# Swapping residues in a minibinder against L-dopachrome isomerase

The target is L-dopachrome isomerase from Diversispora epigaea.

Target sequence: MPVIEVKTNVKVQNHHEFLTELSTLIADLLDRTVAVTWASLEDCKSLYFASNNDPAYIVRVKSVFTIDLEHNKETSKKLSEFFYNKLGAPNDRGIIFFADPGKENCGWNGTTLVALDV

Starting binder: SREERVVALAEEYLSAELTDARIALEITPPEDRPAALEELKAEFRRNFTKLFRKRFRDEEDFEEILRKGDEGAERIYRSLQ

All structures and binding changes here are computed predictions, not lab measurements.

## Binder helix 1 and its neighbors

The first mutant swaps S to G at position 15 and K to M at position 54. Binder S15, on helix 1, hydrogen-bonds to target K103 and D117, while binder K54, on helix 2, forms a salt bridge with target D31. The verdict on this pair: predicted binding goes down, so the starting design remains the current lead. G15 only grazes target K103, and M54 lies against target E70 and H71. Both swaps remove polar contacts, and either could be responsible.

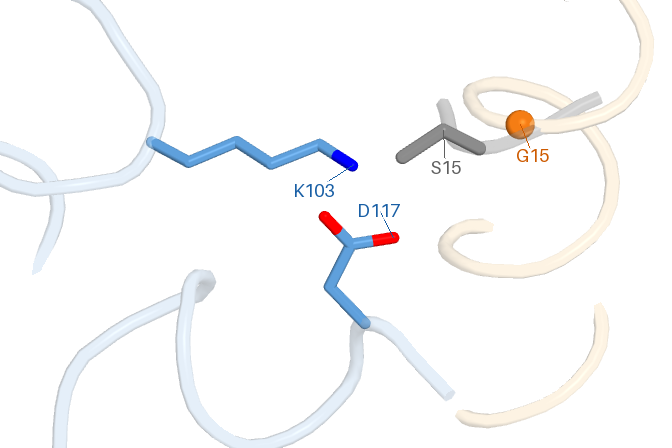
S to G at position 15, with the old side chain in gray, the new residue in orange, and target K103 and D117 in blue. Each close-up shows one of several predicted models, with close polar atoms joined by dashes; only those that persist from model to model count as bonds in the text.

Next come A to K at position 16 and R to K at position 22. The backbone of binder A16 hydrogen-bonds to target R32, and binder R22 rests on target L116 and bonds to its backbone. Following these swaps, the binder is expected to bind far less tightly. It has no reliable placement on the target, so there are no new contacts to read. One possibility is that lysine at 16 brings unwelcome bulk and positive charge near target R32.

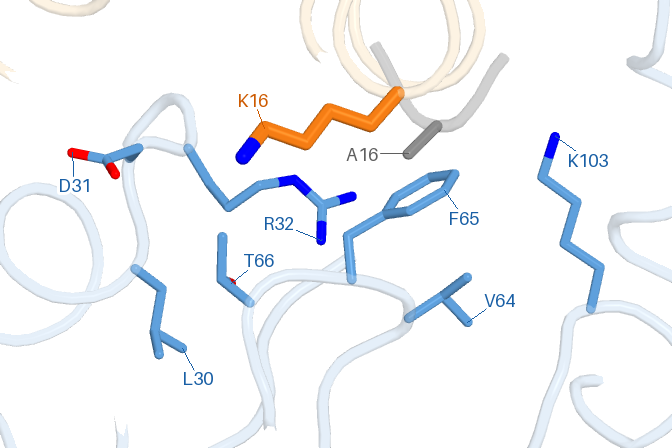
A to K at position 16, with target residues including R32, F65 and K103.

D to E at position 20 is tried alone. Binder D20 forms a salt bridge with target R32, hydrogen-bonds to the backbone of target M1, and touches target T33 and V36. Relative to the current lead, this mutant is predicted to bind much worse, and its position on the target is uncertain. Glutamate keeps the charge and adds just one methylene, which suggests that this site needs its carboxylate at a precise distance from the helix.

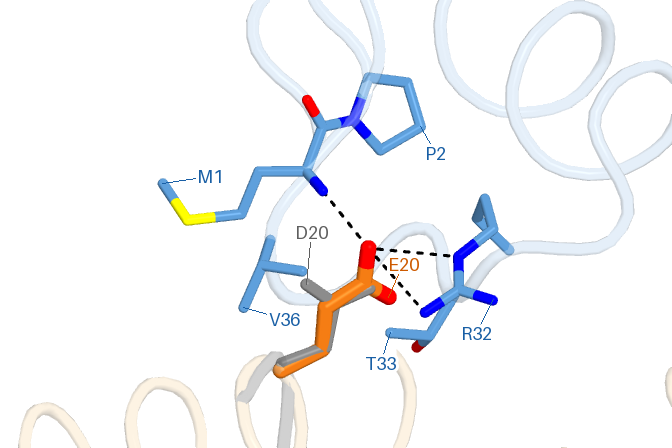
D to E at position 20, with target M1, P2, R32, T33 and V36.

Another mutant pairs A to G at position 16 with E to S at position 26. Binder A16 has its backbone bond to target R32, and binder E26 leans on target W108. The result here: modelled binding drops. G16 keeps the backbone bond, but S26 hardly reaches the tryptophan, and binder L9 and Y13 lose contact with target F65. Thinner coverage of these aromatic rings may be the cost, and glycine also tends to loosen a helix.

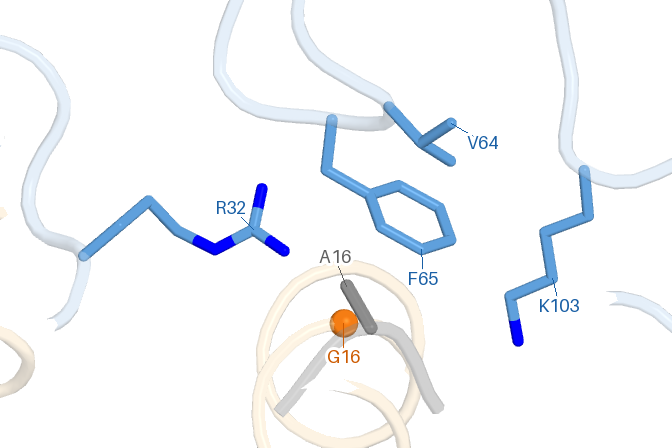
A to G at position 16, with target R32, V64, F65 and K103.

Now take S to A at position 15 with A to P at position 24. Binder S15 bonds to target K103 and D117, whereas binder A24 only brushes target A35 and V36. With both swaps in, the binder is predicted to hold the target much less tightly, and no dependable complex emerges. Proline is a natural suspect because it breaks a helix's backbone hydrogen bonding, but the missing serine hydroxyl could matter too.

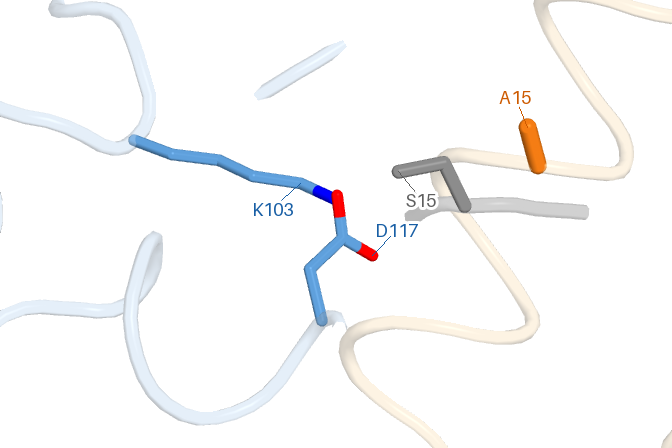
S to A at position 15, laid onto the earlier design's pose, with target K103 and D117.

I to L at position 23 arrives with L to I at position 51. Binder I23 nestles among target M1, V36, W108 and L116, while binder L51 skims target D31, F65 and H71. Compared with the current lead, the mutant is expected to bind worse. L23 keeps only target V36 and W108, and I51 settles against target D31. Isoleucine's branching may fill the hydrophobic patch at 23 better, though the two swaps are not separated.

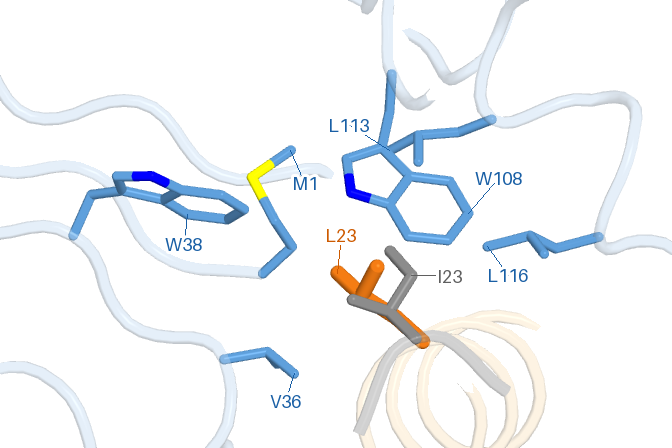
I to L at position 23, with target M1, V36, W38, W108, L113 and L116.

The next mutant combines Y to L at position 13 with D to E at position 20. Binder Y13 bonds to the backbone of target D31 and contacts target F65 and T66, and binder D20 links target M1 and R32. The outcome for this combination: computed binding falls sharply, with no trustworthy binding geometry. Glutamate at 20 causes a large predicted drop by itself, so this says little about leucine at 13. The starting design is still the current lead.

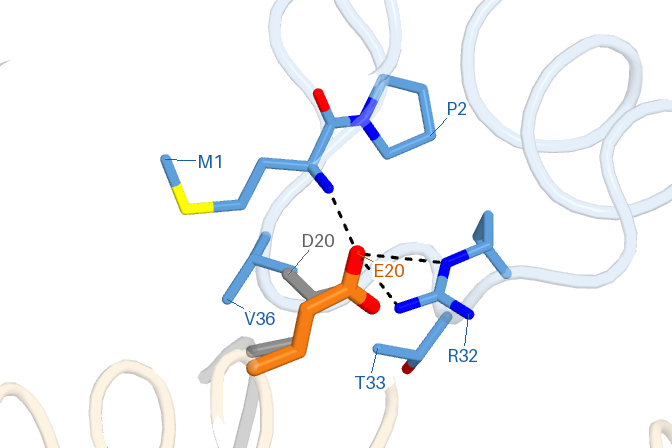
D to E at position 20, shown among target M1, P2, R32, T33 and V36.

## Around target D31 and H71

On helix 2, a single swap changes N to F at position 47. Binder N47 touches only target D31. Following this swap, the binder is predicted to bind more tightly, and it becomes the current lead. F47 spreads across target D28, D31 and R32, and binder E17, D20 and L40 gain packing against target R32, M1 and T33, respectively. Even charged residues have nonpolar carbon surfaces, and the broad ring probably covers them better than a small amide can.

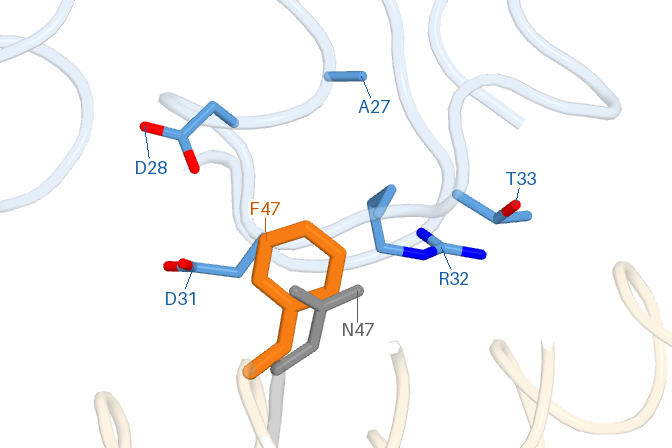
N to F at position 47, with target A27, D28, D31, R32 and T33.

On that background come L to M at position 51 and D to E at position 70. Binder L51 now rests on target D31, while binder D70, on helix 3, makes no lasting target contact. Relative to the current lead, this mutant is predicted to bind better, and both swaps are carried forward. M51 reaches target H71 as well as D31, and binder E70 still has no regular partner on the target. Methionine's flexible reach is the likelier explanation, although it is not tested alone.

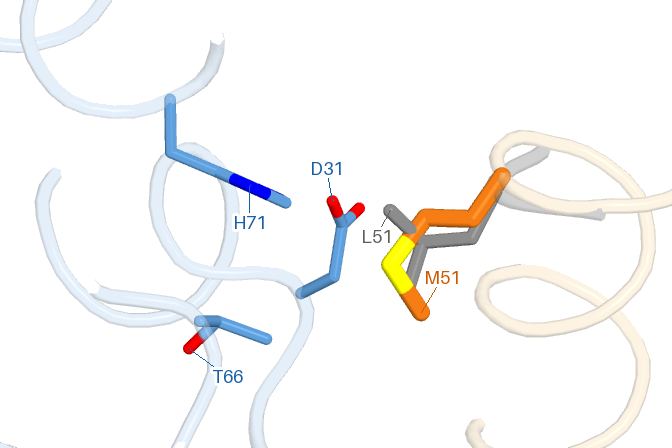
L to M at position 51, with target D31, T66 and H71.

Then L to R at position 9 is paired with M to F at position 51. Binder L9 sits on target F65, and binder M51 spans target D31 and H71. The verdict on these swaps: predicted binding goes down, and neither is kept. R9 still touches target F65 and adds a salt bridge to target D68, but F51 retains only target H71. A rigid ring may bridge this site less well, and a new salt bridge is no guarantee of a net gain.

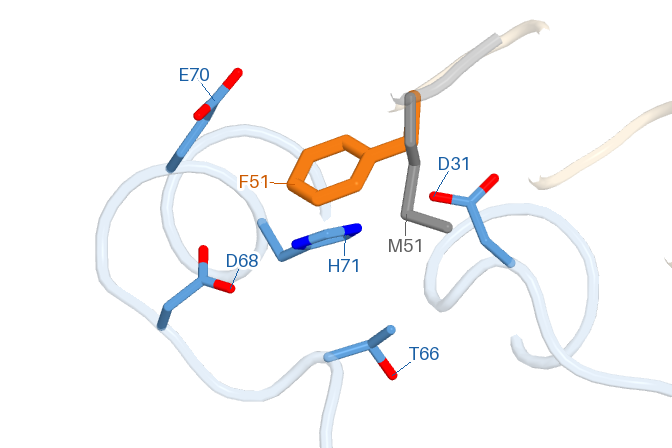
M to F at position 51, with target D31, T66, D68, E70 and H71.

The following mutant swaps F to N at position 47, where the binder's ring covers target D28, D31 and R32. After this reversal, the binder is expected to bind less tightly, so F47 stays. N47 touches only target D31, and the packing of binder E17 on target R32 and binder D20 on target M1 disappears. Binder K50 and K54 regain salt bridges, apparently without making up the difference. Single swaps in both directions now favor phenylalanine.

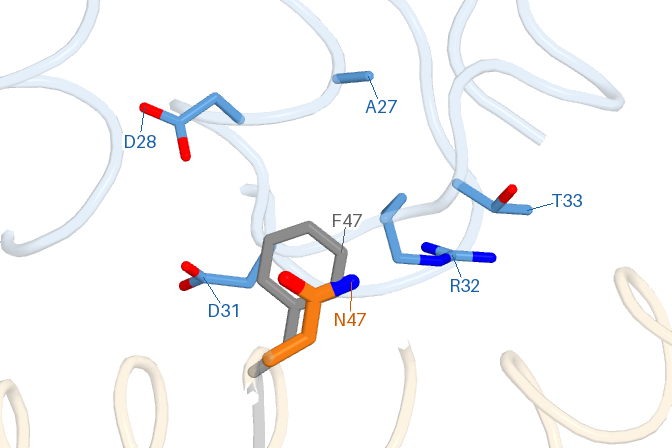
F to N at position 47, with target A27, D28, D31, R32 and T33.

## Binder helix 1, along target R32, K103 and W108

Back on helix 1, the swaps are E to R at position 17 and R to K at position 22. Binder E17 lies along target R32 and forms a salt bridge with it, and binder R22 contacts target L116. Against the current lead, this mutant is predicted to bind worse. R17 bonds to the backbone of target D31 instead, while K22 still reaches target L116. Losing the charge pair with target R32 looks like the main cost, though lysine at 22 may contribute.

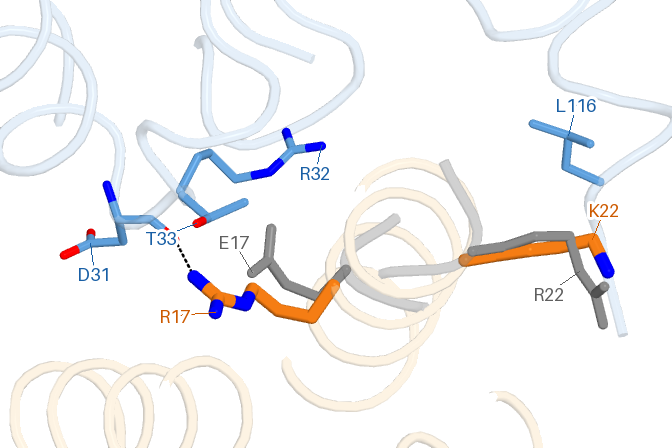
E to R at position 17 and R to K at position 22, with target D31, R32, T33 and L116.

S to Q at position 15 comes with M to K at position 51. Binder S15 hydrogen-bonds to target K103, and binder M51 touches target D31 and H71. The result for this pair: modelled binding weakens. Q15 makes only glancing contact with target K103 and V118. K51 forms a salt bridge with target D31, bonds to target H71 and touches target F65. Those gains may be outweighed along helix 1, where binder L9, A16 and E17 also lose contacts.

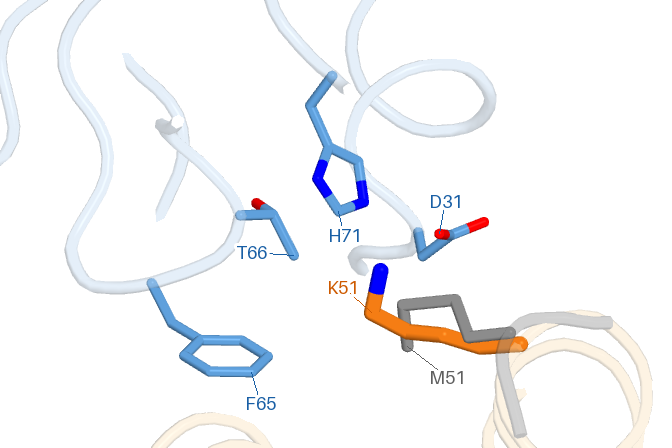
M to K at position 51, with target D31, F65, T66 and H71.

Next is I to V at position 27, where binder I27 rests against target W108. Following the swap, the binder is predicted to bind about as tightly as the current lead, which keeps its isoleucine. V27 scarcely meets the tryptophan, and binder I23 loses touch with target M1. The contact from position 27 therefore seems to add little.

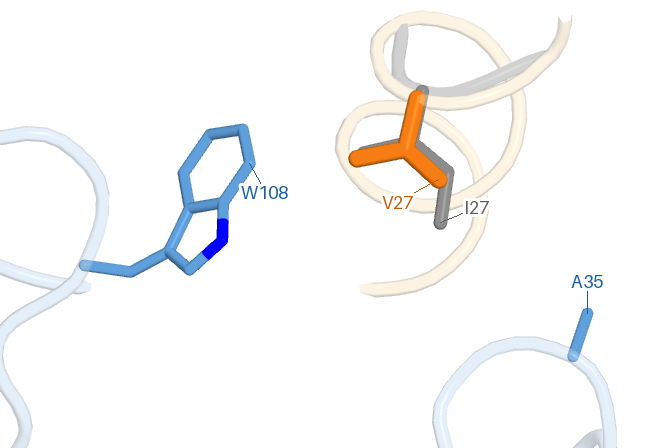
I to V at position 27, with target A35 and W108.

Two neighbors change together, A to R at position 16 and E to D at position 17. Both binder residues engage target R32, A16 through its backbone and E17 through a salt bridge and packing. Relative to the current lead, the mutant is expected to bind worse and is set aside. R16 bonds to the backbones of target D31 and V64 and contacts target R32, V64 and F65, but this puts two positive charges close together. D17 loses the salt bridge. Repulsion and a shorter acid could each explain the drop.

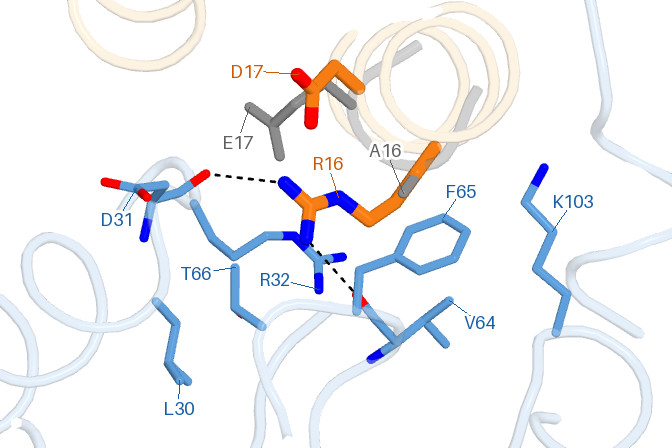
A to R at position 16 and E to D at position 17, with target residues including D31, R32, V64 and F65.

## Binder helix 2 and target D28 and D31

This mutant swaps E to R at position 39 and K to R at position 50. Binder E39 has no consistent target contact, while binder K50 touches target D31 and forms a salt bridge with it. The outcome here: predicted binding goes up, and both swaps join the current lead. R50 forms salt bridges with target D28 and D31 and bonds to the backbone of D28, while R39 finds no steady partner. Arginine's broad guanidinium group plausibly serves both acids at once, though a longer-range charge effect from position 39 cannot be excluded.

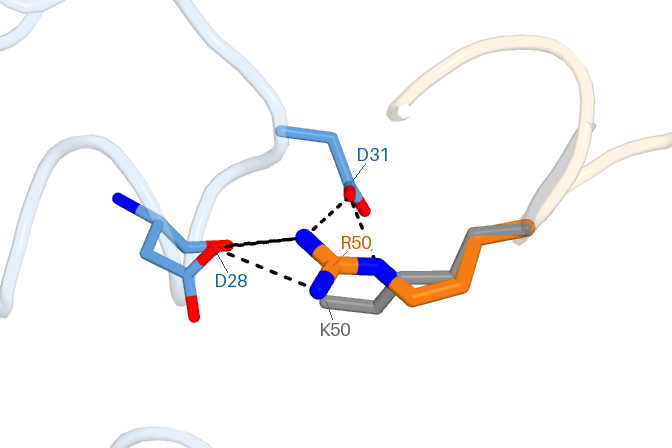
K to R at position 50, with target D28 and D31.

## The interface as a whole

The best design carries R39, F47, R50, M51 and E70, and is predicted to bind far better than the start.

Its sequence: SREERVVALAEEYLSAELTDARIALEITPPEDRPAALERLKAEFRRFFTRMFRKRFRDEEDFEEILRKGEEGAERIYRSLQ

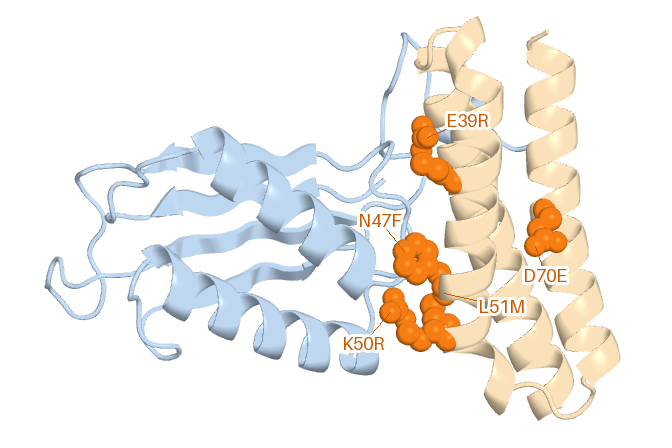
The whole final complex, with the target in pale blue, the binder in pale orange, and side chains that differ from the start as orange spheres.

On helix 1, the predictions favor keeping the starting residues. The clearest case is the short acid at position 20, facing target M1 and R32. Paired swaps also point to serine at 15 for target K103, alanine at 16 and glutamate at 17 for target R32, and isoleucine at 23 for the hydrophobic patch around target W108. Position 27 tolerates valine.

On helix 2, they favor phenylalanine at 47 across target D28, D31 and R32. With less certainty, they favor a flexible methionine at 51 reaching target H71 and an arginine at 50 pairing with target D28 and D31.

The predictions argue against lengthening the acid at 20 or returning to a small amide at 47. The paired swaps also caution against positive charge at 16 or 17, and against glycine or proline along the binding stretch of helix 1.